Scientist: How does a small helical binder grip a site that sets oily side chains on a helix beside a loop rich in positive charge? The target is an IPExxxVDY family protein from Bacteroidota, or possibly one domain of it.

Target sequence: MVTRHKINTDFYDDTFSLVAIHSSLEDHSMVFMLNNFLKTGFKRKRKDLILTEAISFPIYDWEDSTHDRYWTCMVNSCEIEESYNANDLFGSEVGISKHHLIPEYKEADFFLKIEQDGTFYEEEVIRQVSSIPQVITAYSINSKELNSIENIIY

Starting minibinder: SLEELIFTYNFTVFLIENIFPPEGDPGVTPEDRAYAERLMREAERAFREGNVERLREIIEEALRFENQ

The two are predicted to dock like this:
């Protein structure tokens, strides 16, 4: 049995802020708009965020070592084609299932995970994100109250 | 419009660069990089010609490749 070490939650609570974003933009567009409007430098990570062998999410990050900032943009939902038994009668029929990175906030489309030293001006970031065209709303999340926090500490 | 052309071009460049990273990623072959370079050249040409429709076609090509 692999022990998931009970890493002290104080480390996680001290190291990041979490912002939810509601938008119909697809992931590439959302990240481009963030870079354009907030002057971030998000790039697609080489490896997706893996939740299970079958479920993974595109993930974008920005490392700003000049200001000791590491930001991550994550897609909250993923639709995958699942073959219910390889022996299904209809060879062309595929099931579609939807999975969430943070199931407590199924209505959120994206999350920003913000890890930085020094002052993080959360209200200003939320205002900037909210001003992006096609962003419906953005707001902070208390990560300490999430049951799903382990999904985003990779 | 000129604004639309510039926005679409910048998005096209961003998309190609994010689908085809320049490093030796095991998922990106030399053939894939050569393809990305051709898409980039076509995007630059479309931009110079003011051809937004061609840029949108390039976007769709890059997205189809990513979904393979």
């Amino acid at each position: 049995m692999v022990t998931r070490h009970k890493i002290n939650t104080d480390f996680y609570d001290d190291t990041f802020s979490l912002v939810a974003i509601h938008s119909s933009l697809e992931d590439h567009s959302m990240v481009f708009m963030l870079n354009n409007f907030l002057k971030t430098g998000f790039k697609r990570k080489r490896k997706d965020l893996i939740l299970t062998e079958a479920i993974s999410f595109p993930i974008y990050d920005w490392e700003d070592s000049t200001h000791d900032r590491y930001w991550t943009c994550m897609v909250n939902s993923c639709e995958i084609e699942e073959s219910y038994n390889a022996n299904d009668l209809f060879g062309s029929e595929v099931g579609i299932s939807k999975h969430h990175l943070i199931p407590e906030y199924k209505e959120a489309d994206f999350f920003l995970k913000i890890e930085q030293d020094g002052t993080f001006y959360e209200e200003e970031v939320i205002r900037q994100v909210s001003s992006i065209p096609q962003v419906i709303t953005a707001y902070s999340i208390n990560s300490k109250e999430l049951n799903s926090i382990e999904n985003i500490i990779y | 419009s000129l604004e639309e052309l510039i926005f679409t071009y910048n998005f096209t460049v961003f998309l190609i660069e994010n689908i085809f990273p320049p490093e030796g990623d095991p998922g990106v072959t030399p053939e894939d990089r050569a393809y990305a370079e051709r898409l980039m050249r076509e995007a630059e040409r479309a931009f110079r010609e003011g051809n937004v429709e061609r840029l949108r076609e390039i976007i769709e090509e890059a997205l189809r490749f990513e979904n393979q």

Colleague: It has to bury the oily surface while finding partners for any polar groups it covers. The target's helix presents H28, S29, V31, F32 and M33, and its loop carries K43, R44 and R46. All structures and outcomes here come from computation, not from experiment.

Scientist: With the starting binder as the running best, is D25E a predicted improvement or a regression?

Colleague: Neither; it performs on par, and D25 stays. In a binder loop, D25 rests against the target's R46 and forms a salt bridge with it. The longer glutamate only grazes R46, which suggests that this bridge contributes little.

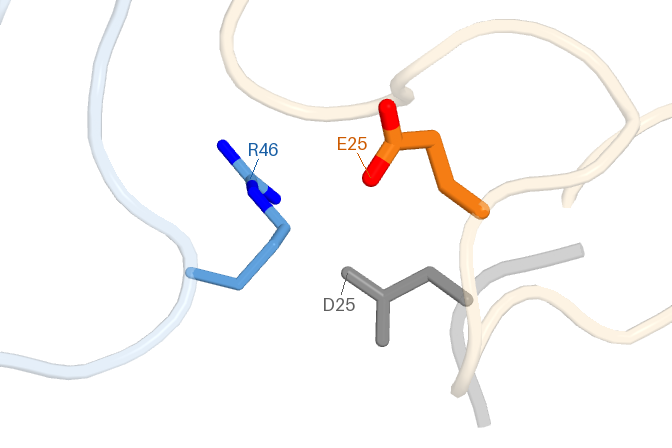
Binder substitution D25E near the target's R46, with the old side chain gray, the new one orange and target residues blue. Throughout, dashed lines are the polar contacts of just the one model drawn; the text goes by what most predictions agree on, which may be fewer bonds.

Scientist: Is the F14M design expected to bind less well than the running best?

Colleague: Yes, far less well. F14, on the binder's first helix, lies against the target's H28, V31 and F32. With methionine, no reliable bound arrangement emerges. A flexible chain is probably a poor replacement for a broad, rigid ring.

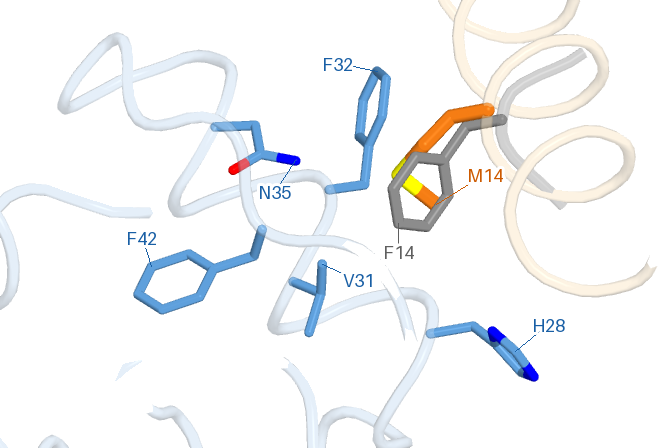
F14M beside the target's H28, V31 and F32.

Scientist: Would the binder be predicted to bind better or worse after E66Q?

Colleague: Worse, apparently. From the binder's third helix, E66 hydrogen-bonds to the target's H28 and forms a salt bridge with R44. Glutamine keeps the shape but lacks the charge, which may weaken both interactions, though its placement is uncertain.

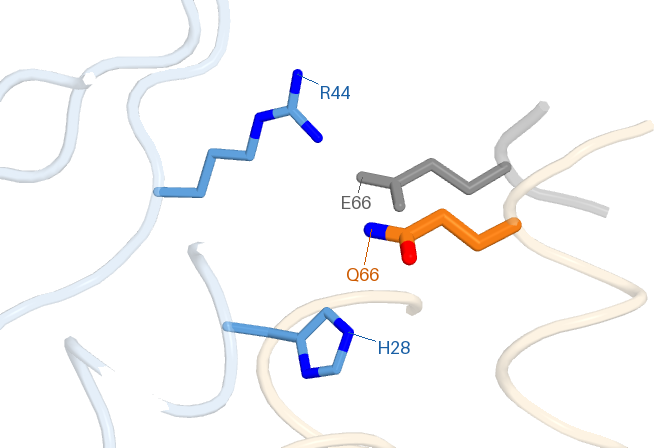
E66Q with the target's H28 and R44.

Scientist: If the running best acquires F11E, which way does predicted binding move?

Colleague: Sharply downward, most likely. F11, on the first helix, covers the target's H28, S29 and F32. The glutamate design has no dependable pose, plausibly because it trades that cover for a charge that is costly to bury.

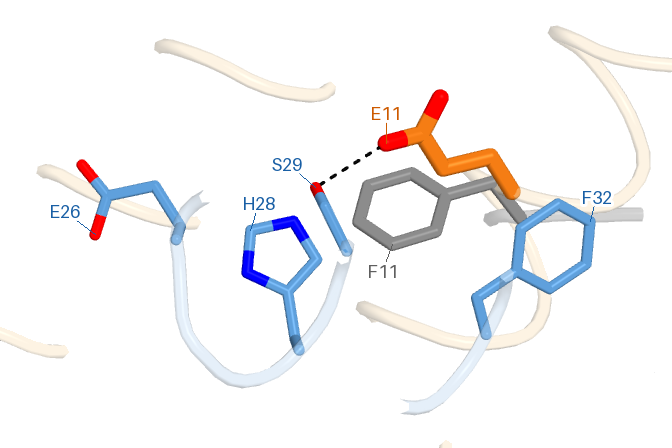
F11E facing the target's H28, S29 and F32.

Scientist: How do F7L, N18R and I19V together alter the modelled interaction?

Colleague: It is greatly diminished. All lie on the first helix: F7 meets the target's F32 and M33, N18 hydrogen-bonds to the backbone of R44, and I19 just brushes H28. The new contacts are unresolved, and no single substitution can be blamed.

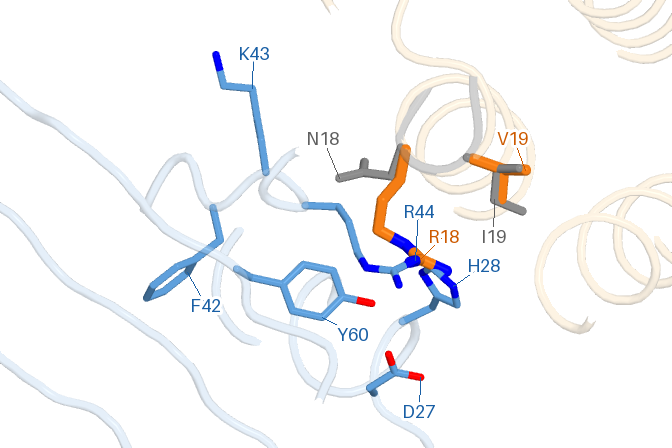
N18R and I19V near the target's H28, K43 and R44.

Scientist: Is F14L a predicted improvement or a regression?

Colleague: A large regression, with no trustworthy pose. Leucine is hydrophobic, but lacks the flat face that F14 lays against the target's H28, V31 and F32. Taken with methionine, this suggests that oiliness alone is insufficient here.

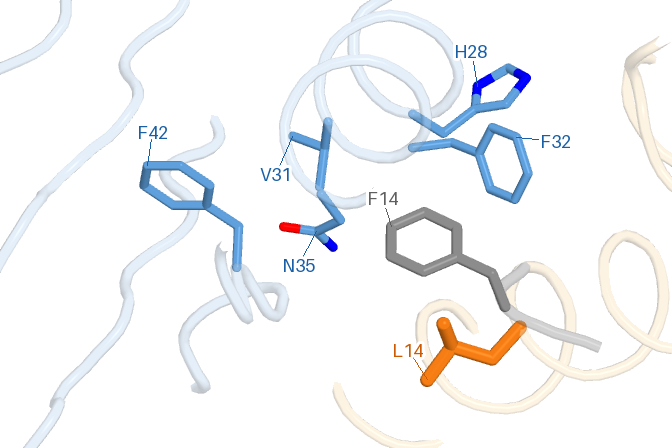
F14L beside the target's H28, V31 and F32.

Scientist: Is L63F expected to bind less well than the running best?

Colleague: Yes, less well. L63, on the third helix, scarcely reaches the target's H28. Phenylalanine presses against both H28 and the target's E26, while the binder's F11 loses touch with S29. The ring may crowd an acidic group without offering it a hydrogen bond.

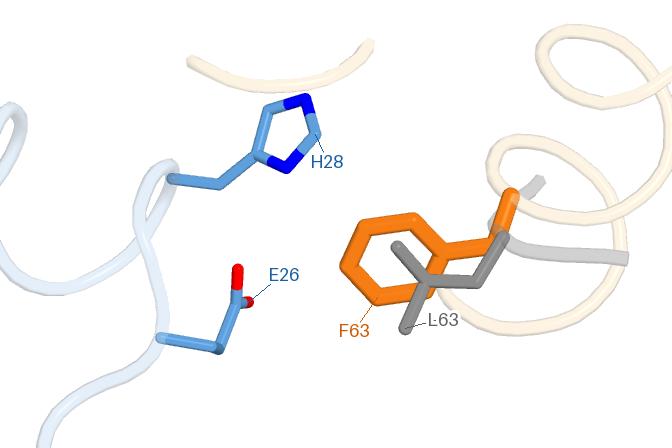
L63F with the target's E26 and H28.

Scientist: Would predicted binding be better or worse after N18Y?

Colleague: Much worse. The binder's N18 nestles against the target's R44 and hydrogen-bonds to its backbone. Tyrosine gives no settled pose; its hydroxyl sits at the end of a bulky ring, probably too far out to replace that bond.

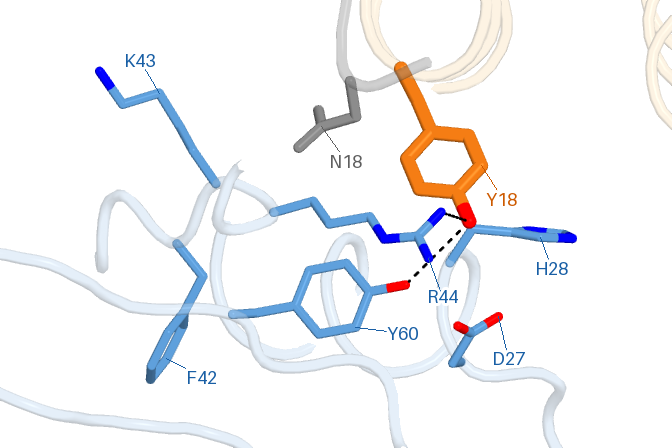
N18Y near the target's F42, K43 and R44.

Scientist: Suppose the running best acquires N18D instead. Where does predicted binding go?

Colleague: Downward, most likely, though less steeply than with tyrosine. Aspartate matches asparagine in size but cannot donate a hydrogen bond, as the target's R44 backbone may require. The pose is too uncertain to confirm that.

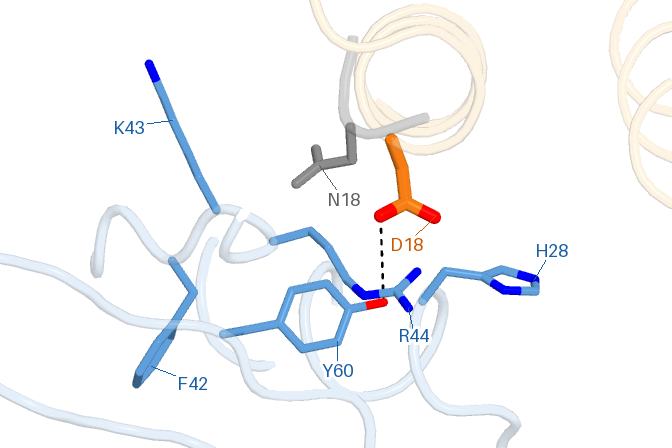
N18D near the target's K43, R44 and Y60.

Scientist: What do F11R, L15V and E66A together do to the modelled interaction?

Colleague: They greatly diminish it, leaving no convincing pose. The binder's F11, L15 and E66 all contact the target's H28, with L15 reaching from the first helix. Replacing a ring with a charge, shortening a hydrophobic chain and removing a carboxylate could each contribute.

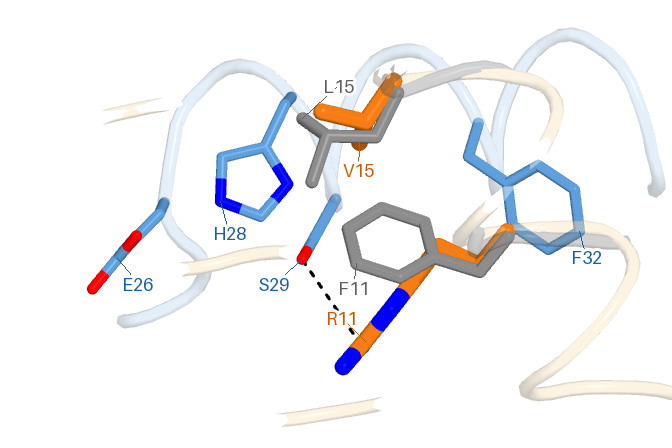
F11R and L15V around the target's H28, S29 and F32.

Scientist: Is L15I by itself a predicted improvement or a regression?

Colleague: A regression. Both leucine and isoleucine lie against the target's H28, so the contacts don't explain it. Isoleucine branches closer to the backbone, which may suit the binder's helix less well.

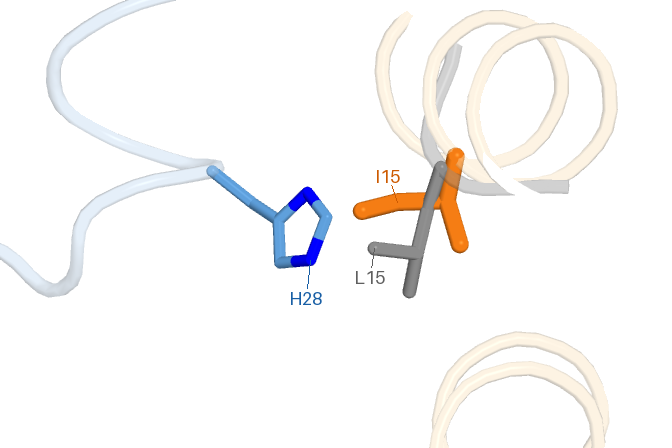
L15I against the target's H28.

Scientist: Is F7K expected to bind less well than the running best?

Colleague: Yes, far less well. The binder's F7 shields the target's F32 and M33, both nonpolar. The lysine design cannot be placed with confidence, presumably because a flexible, charged chain covers that patch poorly.

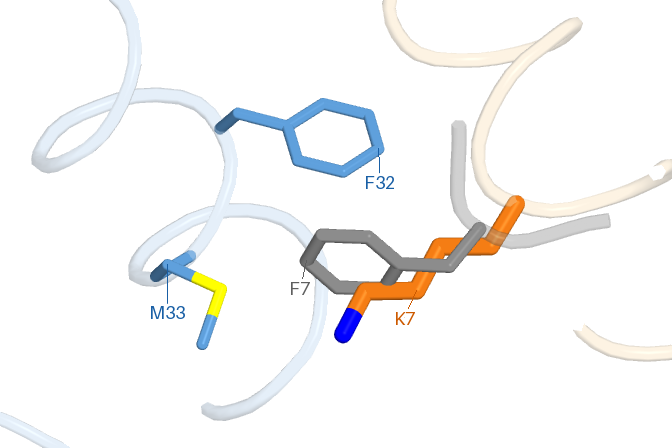
F7K facing the target's F32 and M33.

Scientist: Would the binder be predicted to bind better or worse after F11Y?

Colleague: Worse, and its pose is in doubt. Tyrosine retains the ring that the binder sets against the target's H28, S29 and F32, but adds a hydroxyl. That group may lack room or a partner there.

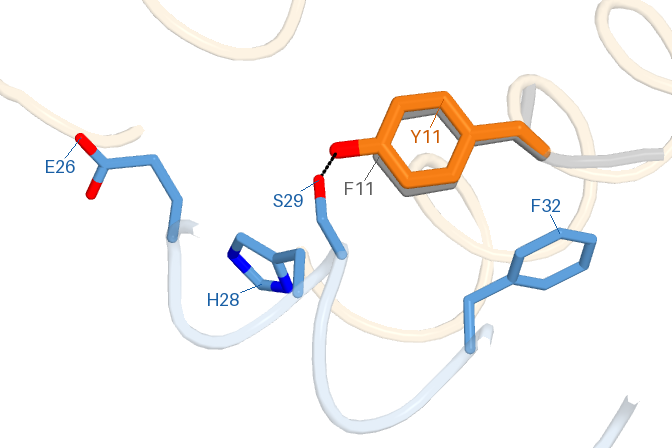
F11Y among the target's E26, H28, S29 and F32.

Scientist: If the running best acquires F11I, which way does predicted binding move?

Colleague: Far downward, most likely, again without a reliable pose. Isoleucine is nonpolar but probably cannot span the target's H28, S29 and F32. Among the single substitutions at binder position 11, tyrosine costs least, which points to the ring's shape.

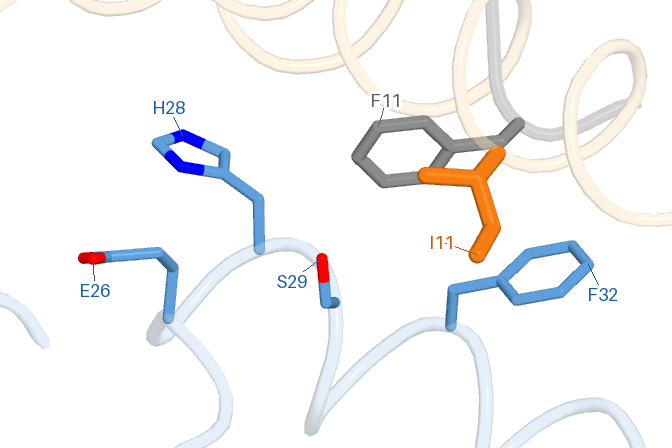
F11I beside the target's H28, S29 and F32.

Scientist: How do F14A, N18H and E66D together alter the modelled interaction?

Colleague: It is greatly diminished, and the new contacts are unclear. Alanine removes the ring by the target's V31 and F32, histidine replaces the amide at the R44 backbone, and aspartate shortens the reach toward H28. Their effects cannot be separated.

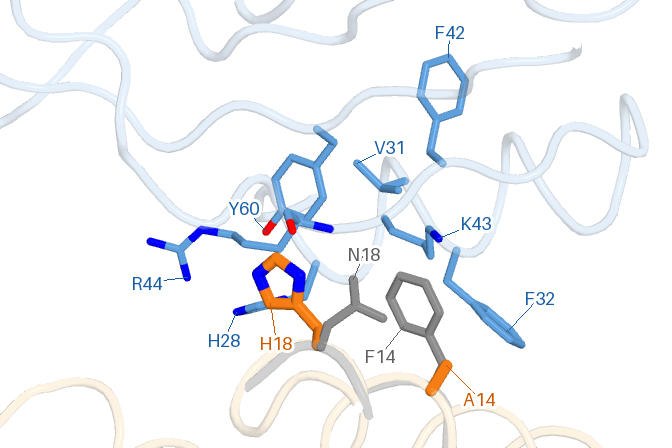
F14A and N18H near the target's H28, V31, F32 and R44.

Scientist: Is L63Y a predicted improvement or a regression?

Colleague: An improvement, and it becomes the running best. Where the binder's leucine only skims the target's H28, tyrosine lies against the target's E26 and hydrogen-bonds to it. Since phenylalanine fares worse here, the hydroxyl probably makes the difference by giving the carboxylate a donor.

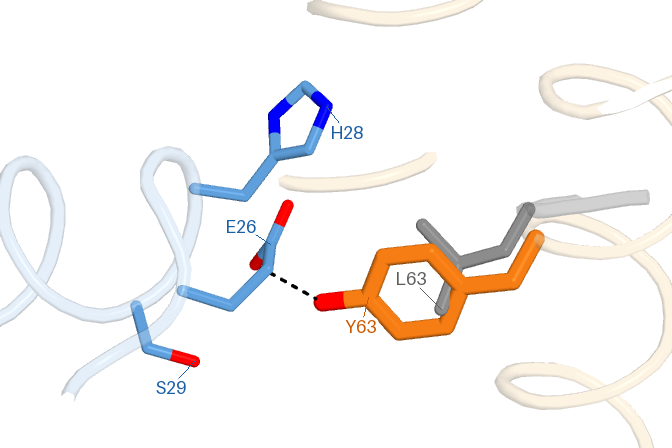
L63Y with the target's E26, H28 and S29.

Scientist: Is adding N10R expected to make it bind less well?

Colleague: No, it is predicted to bind better, so R10 joins Y63 in the running best. On the first helix, N10 touches the target's F32. Arginine keeps that contact and adds a hydrogen bond to the target's N36, probably because its long chain can lie along the ring while its tip reaches farther.

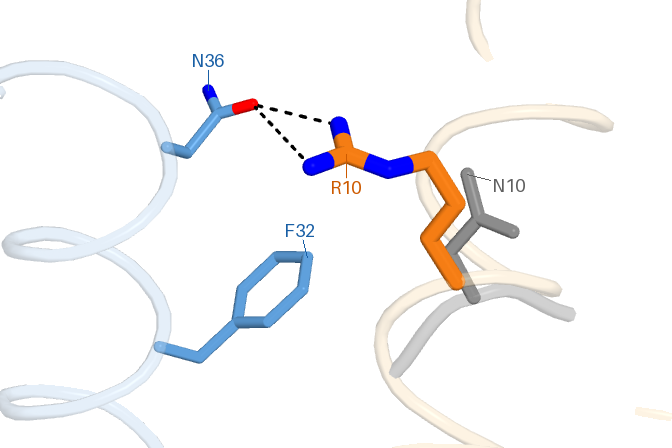
N10R with the target's F32 and N36.

Scientist: Would predicted binding be better or worse after P21M, D25E and V28S together?

Colleague: Better, and all are kept. They lie in the binder's loop. P21 rests on the target's R46, whereas methionine makes no lasting contact. Position 25, by now only grazing R46, does the same as glutamate. The binder's V28 has no steady partner, but serine hydrogen-bonds to R46.

Elsewhere, the binder's P22 settles against the target's R44 and its E23 gains packing and a salt bridge with K43, while E66 loses its bridge to R44. The loop seems to resettle, and no one substitution can take the credit.

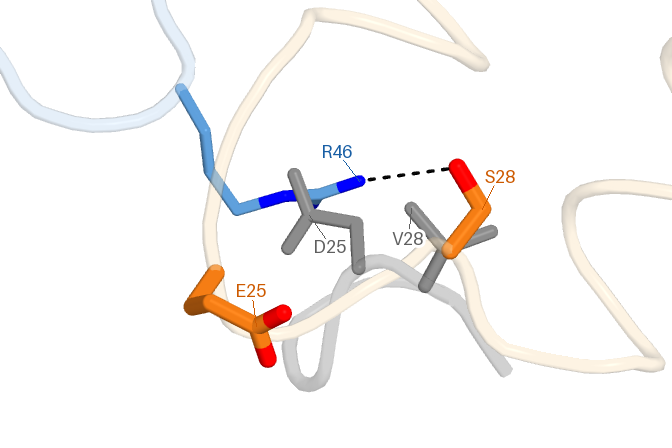
D25E and V28S near the target's R46.

Scientist: Which design is best overall?

Colleague: That one, carrying N10R, P21M, D25E, V28S and L63Y. It is predicted to bind far better than the start, with a confidently modelled interface.

Final sequence: SLEELIFTYRFTVFLIENIFMPEGEPGSTPEDRAYAERLMREAERAFREGNVERLREIIEEAYRFENQ

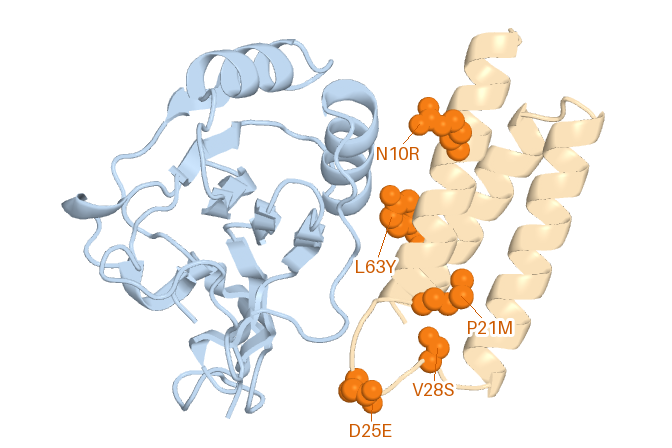
The final complex, with the target pale blue, the binder pale orange and side chains that differ from the start as orange spheres.

Scientist: So what does this target want from a binder?

Colleague: The predictions favor phenylalanines at binder positions 7, 11 and 14, covering the target's helix from H28 to M33, with leucine at 15 against H28. Around that core they favor polar groups of the proper reach: asparagine at 18 for the target's R44 backbone, arginine at 10 for N36, tyrosine at 63 for E26, and glutamate at 66 for H28.

They also favor a binder loop that follows the target's basic loop. The binder's P22, E23, G24 and P26 make backbone hydrogen bonds there, chiefly with R46, supported by S28 and the salt bridge from E23 to the target's K43. Some like charges remain close, the binder's E23 to the target's D61 and its E66 to the target's E26.

The predictions argue against charged or aliphatic replacements for the core rings, a hydroxyl at 11, isoleucine at 15, a bulky or acidic residue at 18, glutamine at 66, and a ring at 63 that offers the target's E26 no hydrogen bond.